# A nanobody against a polyhydroxyalkanoic acid system protein

The starting design was a 123-residue nanobody (VHH), modelled with its CDR3 along a strand of the target and its CDR2 beside a helix and the loop that follows it. The target was a polyhydroxyalkanoic acid system protein from Burkholderiales. All structures and effects on binding described here were computed, and none was measured at the bench.

Target sequence: MRMYRTTVICKGLTETEAREAVTDMLSEFEQRPWQLDVACEWRDGVLRLSAQNEVDSTGMALLDEFGDAVVAYINYGGEVLMMVETVVKL

Starting nanobody: QLQLVESGGGLVQPGGSLRLSCEASGFIFSLYAMGWYRQAPGKQRELVAFIRANGRENYADSVKGRFTISRDNAKNTVYLQMNSLRPEDTAIYYCAKEEIERSGGQITISWYWGKGTPVTVSS

Predicted structure:
Amino acid sequence: MRMYRTTVICKGLTETEAREAVTDMLSEFEQRPWQLDVACEWRDGVLRLSAQNEVDSTGMALLDEFGDAVVAYINYGGEVLMMVETVVKL
Amino acid sequence: QLQLVESGGGLVQPGGSLRLSCEASGFIFSLYAMGWYRQAPGKQRELVAFIRANGRENYADSVKGRFTISRDNAKNTVYLQMNSLRPEDTAIYYCAKEEIERSGGQITISWYWGKGTPVTVSS
């Protein structure tokens, strides 16, 4: 069974926006049992979320799910950029 | 054919109120966040407020408690109720529509702006 750990990032949030975002993202991803060992942090001006899954060799599935969650629940006030930072085959 | 038409700006005394309206067309209004930015002479455009499709509101610290954003999806209209106006609220106020692009391995959120409606707060 192949596993991949993907890290996605979001740039463009302020400190206040990101403080609530970590909690919101962790709560939202609890509803996604196909994403395992979810971690989320705010550090150095970047919101990072990582998770493990079986088939996402490019990280694009996690990026899409992360983007959906940010658009739905994060109170961004400016321009936001999200992308896959890393994908590690386990 | 995307259009954002602002109205309701004008001259008002400090402590007064104005209500801005923005009528949108050319897209499915209910699917997007809508907001208001402002730009005073010599300053950068800054966020004032936005309201998400699900109704969540966000405000700049400088306007919290004084301004209220709302939307009417049946009329494709977003509003900004501005109370307790101050001279530093003087600016051109722009309606804004959320732009989301998913391509090239990235997701970008940015804004399309209308032409603006001027608001002057002066004695």

Residues are numbered sequentially along each chain, without an antibody numbering scheme. In CDR3, I107 and I109 formed backbone hydrogen bonds with target M82 and V80, much as neighboring strands do in a sheet. Their side chains lay among target L63, Y76, V80 and M82. Binder I100 rested on target V71, and binder R102 formed salt bridges with D64 and D68 on the same helix. Binder Y37, F50, R52, N58 and E98 met the end of that helix and the target loop around N75, Y76 and G77.

Each mutant carried one or more swaps in the nanobody and was compared with the working design, the best one up to that point.

## The helix face and the neighboring strand

The first mutant, R102P, was predicted to bind worse. Arginine had paired with target D64 and D68, and with proline the complex could not be placed reliably. Proline removes the charge and also restricts the backbone, so a change in the shape of CDR3 may have contributed.

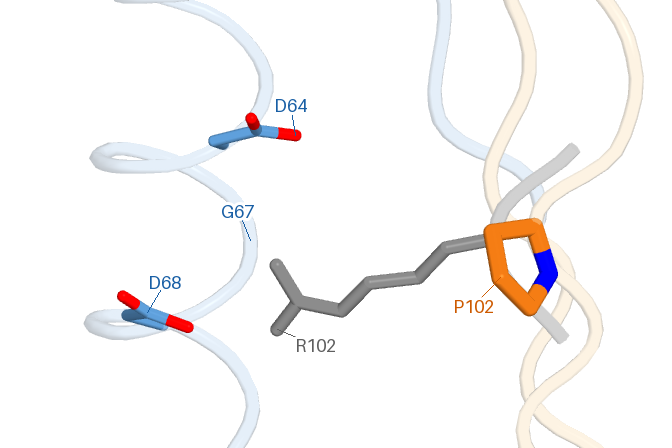
R102P beside target D64, G67 and D68, with the old side chain in gray, the new one in orange and target residues in blue. In every panel, a dashed line is a polar contact in that particular model; the text counts only contacts that most of the models share.

Combining R52M, N54M, I109Y and S110K was expected to hurt badly. Binder R52 had hydrogen-bonded to the backbone of target V71 and I74, while N54 grazed target A72, I109 sat among target Y76, V80 and M82, and S110 lay against target E79. No dependable pose emerged for the mutant. Tyrosine may have crowded the isoleucine's site, but no swap could be blamed individually.

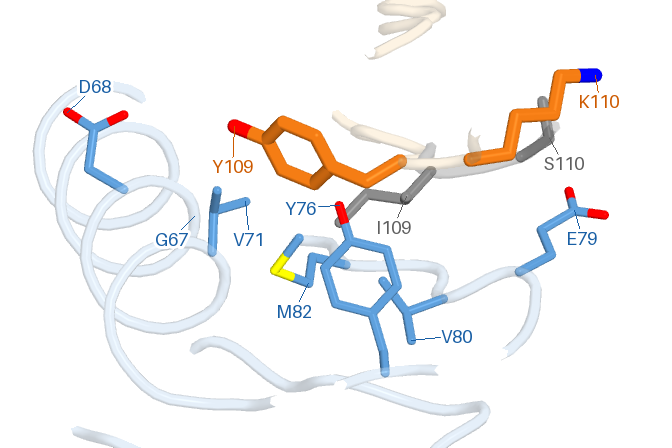
I109Y and S110K with nearby target residues, including V71, Y76, E79, V80 and M82.

R56I was predicted to be harmless, though no improvement, and was not kept. The arginine had only brushed target A72, Y73 and N75, and isoleucine found no lasting contact. There was apparently little to lose here in this design.

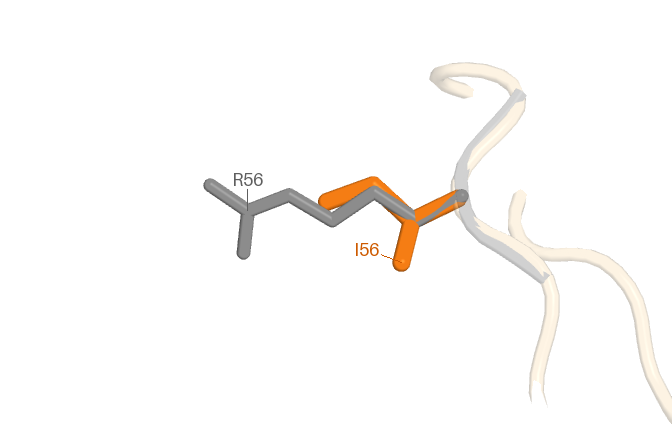
R56I, with the old binder laid onto the new pose and no target residue near enough to draw.

The mutant with N54T, E98M and I109W was predicted to bind far worse, and its placement became uncertain. Methionine could not reproduce the hydrogen bond from E98 to target Y76, and tryptophan needed much more room than I109 beside target Y76, V80 and M82. Either seemed a likelier cause than changing N54, which scarcely reached target A72, but the swaps were not tested apart.

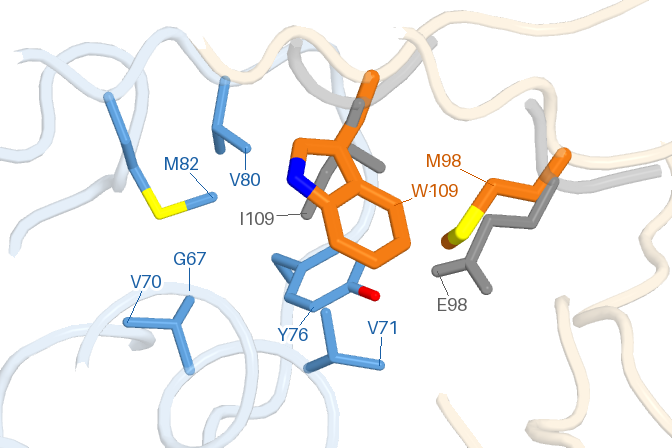
I109W and E98M near target V70, V71, Y76, V80 and M82.

R102K was expected neither to help nor to hurt, so arginine stayed. Lysine kept the salt bridge to target D64 and gave up the one to D68, which suggested that the D68 pairing was dispensable.

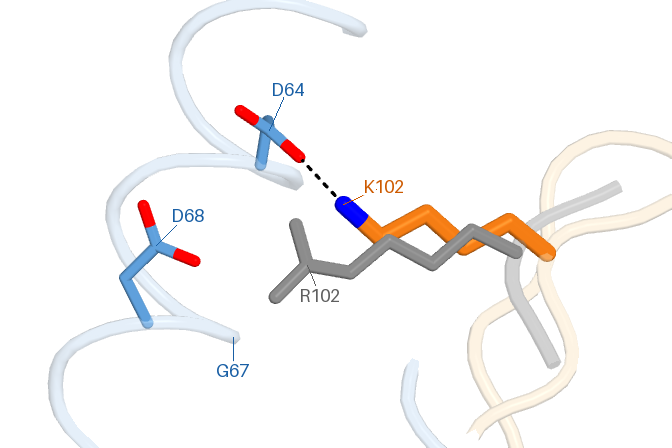
R102K beside target D64, G67 and D68.

Together, R102H and T108L were predicted to be harmless and left the working design as it was. Histidine lost the salt bridges and held no steady contact. However, leucine settled against target L81, which threonine had only skimmed, and binder W111 came to rest on target Y76. These nonpolar gains may have offset the lost charge pairing.

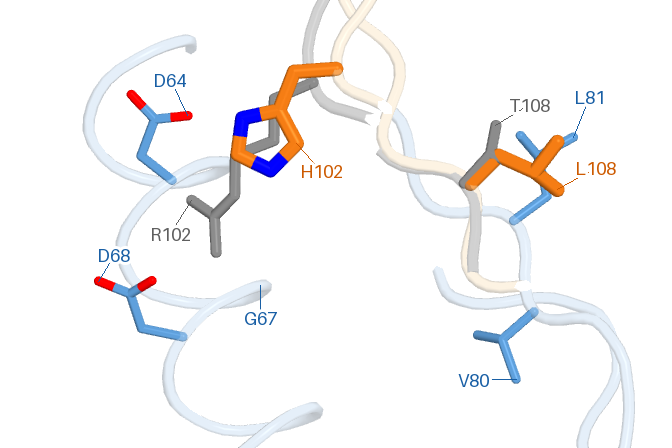
R102H and T108L with target D64, G67, D68, V80 and L81.

## The end of the helix

With R56F, predicted binding was about the same, and the swap was not adopted. Like isoleucine before it, phenylalanine gave up the arginine's faint contacts with target A72, Y73 and N75 without finding a stable partner.

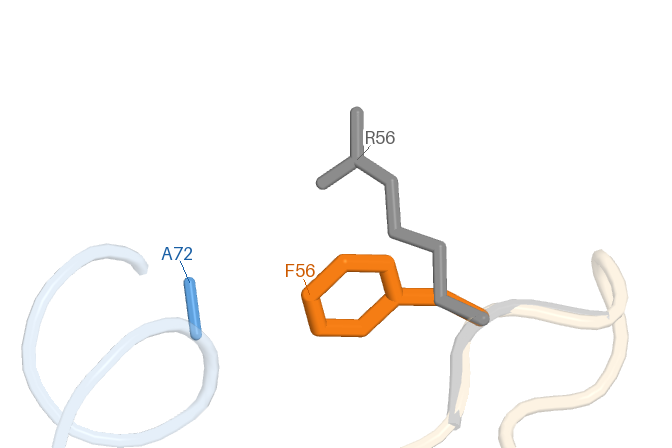
R56F near target A72, with the old binder laid onto the new pose.

R52I, R56Y and I109L were predicted to be harmful as a group. I52 could not make the arginine's hydrogen bonds to the target backbone, and Y56 merely grazed target A72. L109 kept the isoleucine's contacts and also reached target V71, while binder I100 lost that residue and binder W111 gained target Y76. The cost may have come from this rearranged packing, the lost hydrogen bonds or both.

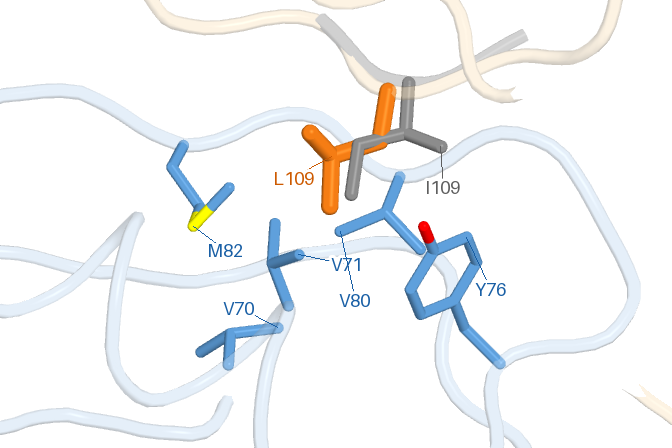
I109L among target V70, V71, Y76, V80 and M82.

R52F alone was predicted to be harmless and was not carried forward. The hydrogen bonds to target V71 and I74 disappeared, but the ring leaned on V71. Elsewhere, binder N58 gained a hydrogen bond to target N75, and binder Y37 and W111 pressed against target G77 and Y76, respectively. The arginine thus seemed replaceable when other contacts compensated.

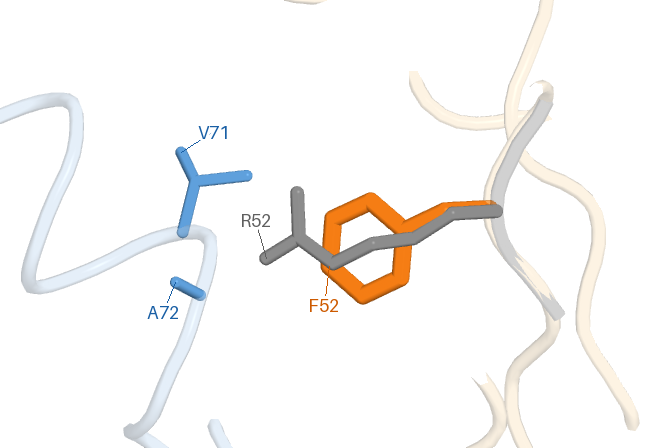
R52F beside target V71 and A72, with the old binder laid onto the new pose.

I100F was expected to hurt severely. Isoleucine had fitted against target V71, and this swap alone left the nanobody without a reliable pose. Both side chains are hydrophobic, so the likely trouble was the size and shape of the rigid ring.

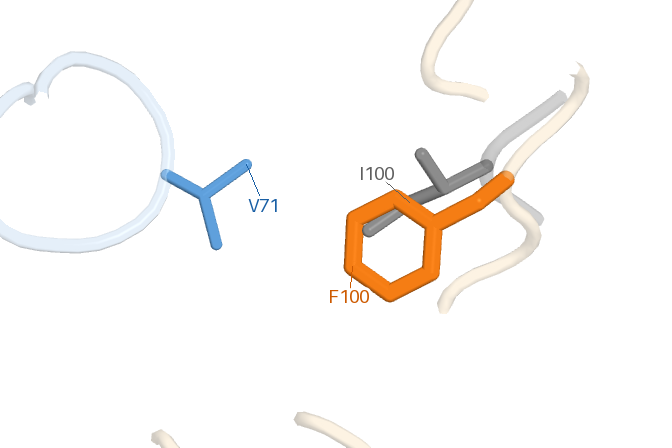
I100F next to target V71.

## The N75 loop and the strand beyond it

F50S was predicted to be helpful and entered the working design. Phenylalanine had lain against target N75, whereas serine made no steady contact, so the contacts did not explain the gain. One possibility was that a small polar residue left more room for this polar stretch of the target.

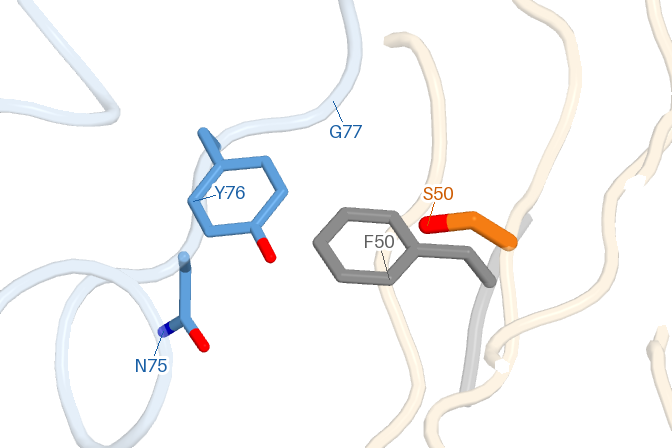
F50S near target N75, Y76 and G77.

The mutant carrying R102H and Q106V was predicted to bind worse and was dropped. Valine preserved the glutamine's contacts with target L81 and M83, but histidine reduced the salt bridges to a glancing touch on target D64. The lost charge pairing was the likelier cause, this time without the L108 that may have cushioned it earlier.

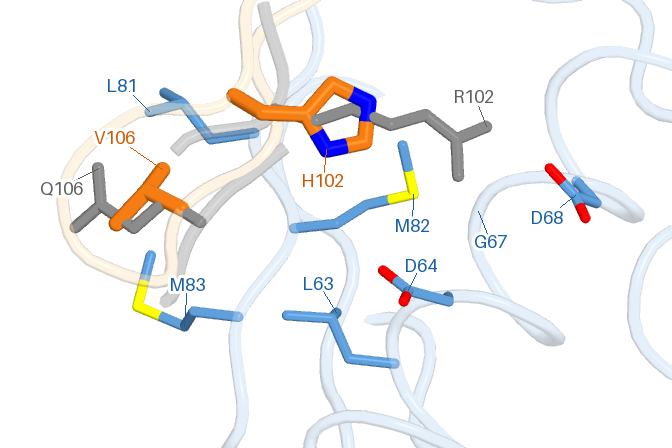
Q106V and R102H with target residues including D64, D68, L81 and M83.

R52N, N58Y, Q106T and T108L together were expected to help, and all four were kept. N52 hydrogen-bonded to the backbone of target A72, replacing the arginine's bonds to V71 and I74. Y58 lay against target N75 and L108 against target L81, firming up marginal contacts, although T106 held the strand more loosely than glutamine had. Binder S50 and the backbone of binder R56 also gained hydrogen bonds to target N75, and binder E98 closed against target Y76. CDR2 seemed to have seated more snugly, but the credit belonged to the set.

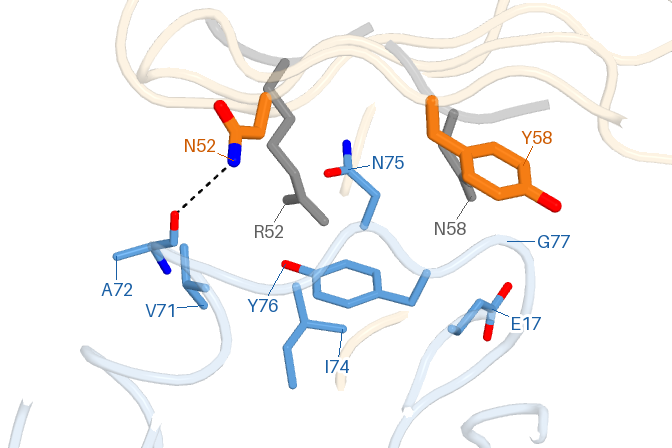
R52N and N58Y with target residues including V71, A72, I74, N75 and Y76.

The combination of E57K, Y58N, E99Q and T106Q was predicted to make little difference and was set aside. N58 stayed against target N75 and bonded to its backbone, Q106 regained target L81, and binder positions 57 and 99 remained peripheral. Meanwhile, hydrogen bonds from binder S50 to target N75 and from binder G105 to target V84 were lost. The gains and losses may have cancelled.

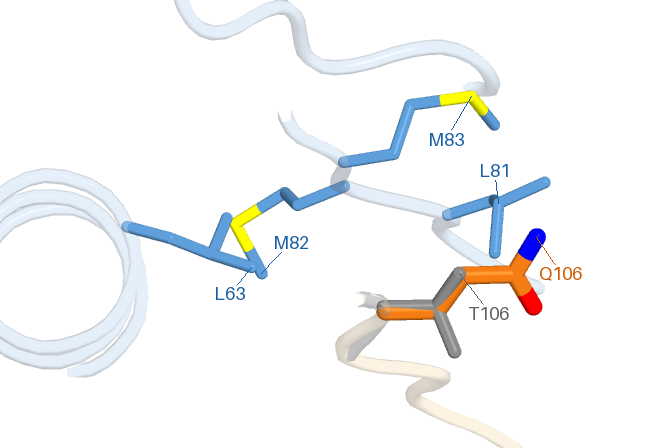
T106Q beside target L63, L81, M82 and M83.

## The rim of the interface

With N54Y, E57T and S110Y, the nanobody was predicted to bind better, and this mutant became the working design. Y54 covered target A72, which asparagine had hardly reached, and binder N52 added a hydrogen bond to the backbone of target V71. T57 still skimmed target N75, and Y110 met target E79 as serine had. Binder I109 lost its side-chain contact with target V80, and binder W111 lost a hydrogen bond to target G78. A broad ring suits a small nonpolar residue like alanine, making Y54 a plausible but unproven source of the gain.

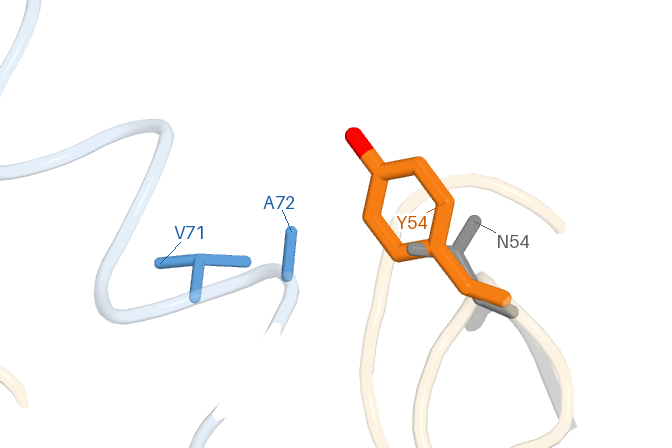
N54Y beside target V71 and A72.

E99V with S103R was predicted to be helpful, and both swaps were carried forward. Neither position held a steady target contact before or after, and binder R102 even lost a hydrogen bond to the backbone of target D64. The contacts therefore offered no explanation. An effect on CDR3 shape, or a more positive charge near the acidic helix, was possible.

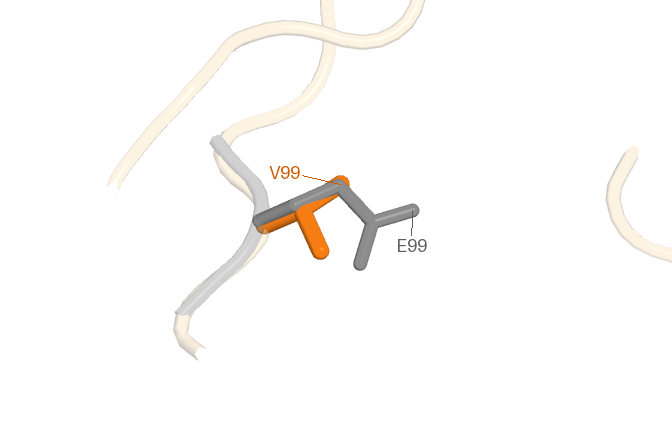
E99V, with no target residue near enough to draw.

## CDR2 and CDR3 across the helix and strand

I51D, N52W and R102N were predicted to be very harmful together. W52 touched target N75 but gave up the backbone bonds to target V71 and A72. Binder R56 shifted to those residues and lost its bond to target Y73, while binder S50 lost its bond to target N75 and binder L47 left target G77. N102 offered a hydrogen bond to target D64 in place of the salt bridges. D51 had no steady target contact, but put a charge where nanobodies usually bury a hydrophobic residue. Any of these could have contributed.

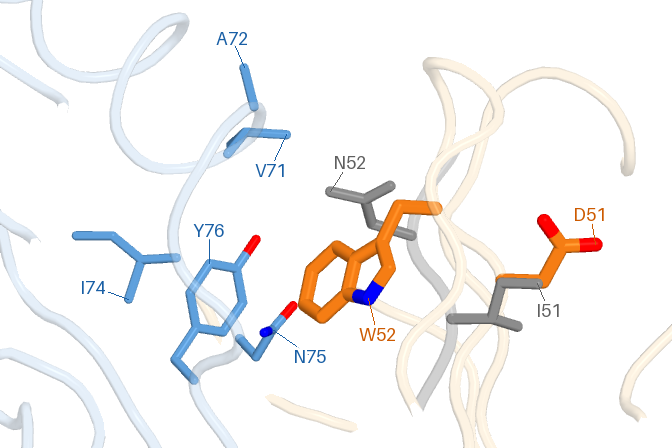
N52W and I51D near target V71, A72, I74, N75 and Y76.

The single swap R56L was predicted to bind far worse. By now the arginine lay along target Y73 and hydrogen-bonded to its backbone, while its own backbone bonded to target N75. Leucine kept the nonpolar contact, but the hydrogen bonds vanished. Hydrophobic swaps here had been tolerated when R56 scarcely met the target, so the position had apparently become important as its neighbors changed.

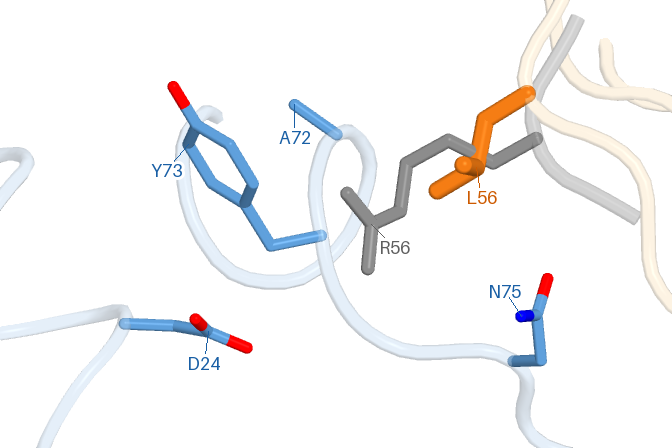
R56L with target D24, A72, Y73 and N75.

Y54N, T106F and L108K were expected to hurt and were not kept. N54 traded the ring's cover of target A72 for a bond to its backbone. F106 reached target L81, but K108 only brushed target E79 and L81, where leucine had sat firmly. Binder N52 and G105 lost their bonds to target V71 and V84. New contacts from binder I100 to target V71 and binder W111 to target G77 apparently did not make up the difference.

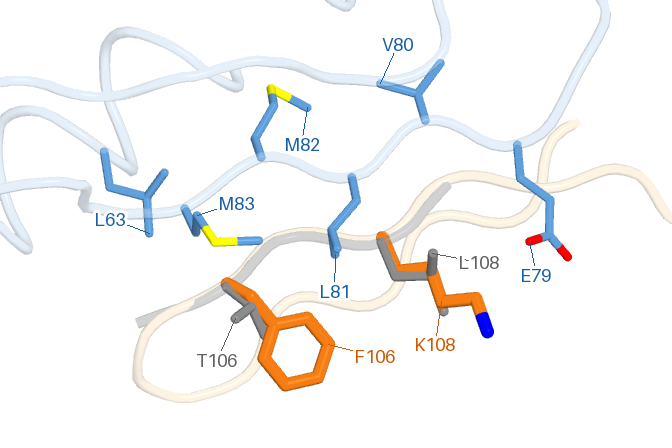
T106F and L108K with target L63, E79, V80, L81, M82 and M83.

## What this target wants from a binder

The best design overall carried F50S, R52N, N54Y, E57T, N58Y, E99V, S103R, Q106T, T108L and S110Y. It was predicted to bind far better than the start, and its interface was modelled with confidence.

Final nanobody: QLQLVESGGGLVQPGGSLRLSCEASGFIFSLYAMGWYRQAPGKQRELVASINAYGRTYYADSVKGRFTISRDNAKNTVYLQMNSLRPEDTAIYYCAKEVIERRGGTILIYWYWGKGTPVTVSS

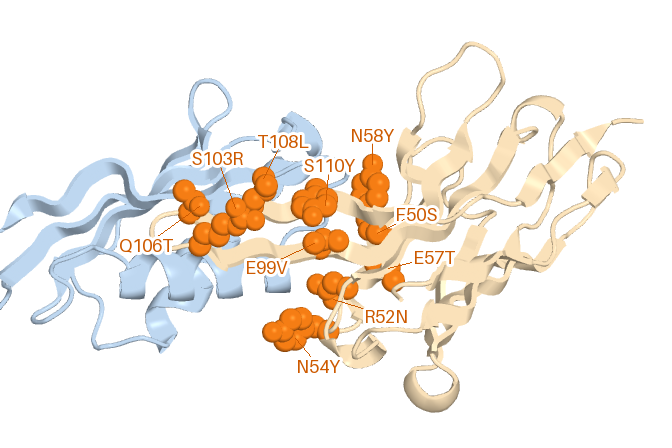
The whole final complex, with the target in pale blue, the binder in pale orange and side chains that differ from the start as orange spheres.

Along the target strand, the predictions favored backbone pairing from binder G105, I107 and I109 to target V84, M82 and V80. Branched hydrophobic side chains at binder positions 107 to 109 covered target L63, Y76, L81 and M82. Binder E98 and W111 held target Y76, and framework Y37 and L47 met target G77. Opposite the acidic D64 and D68 of the target helix, a positive residue suited binder position 102, with lysine doing about as well as arginine when tried.

In CDR2, the predictions favored a small serine at 50, asparagine at 52 and arginine at 56, which hydrogen-bonded to target N75 and the backbone at the helix end. Tyrosines at 54 and 58 covered target A72 and N75. Of the retained swaps, only F50S was tested alone, so the others were supported as combinations.

The clearest things to avoid were phenylalanine at binder position 100, proline at 102 and leucine at 56 once the arginine's hydrogen bonds had formed. Large aromatics at 109, aspartate at 51, tryptophan at 52 and lysine at 108 were also suspect, though each appeared only alongside other swaps in mutants predicted to bind worse.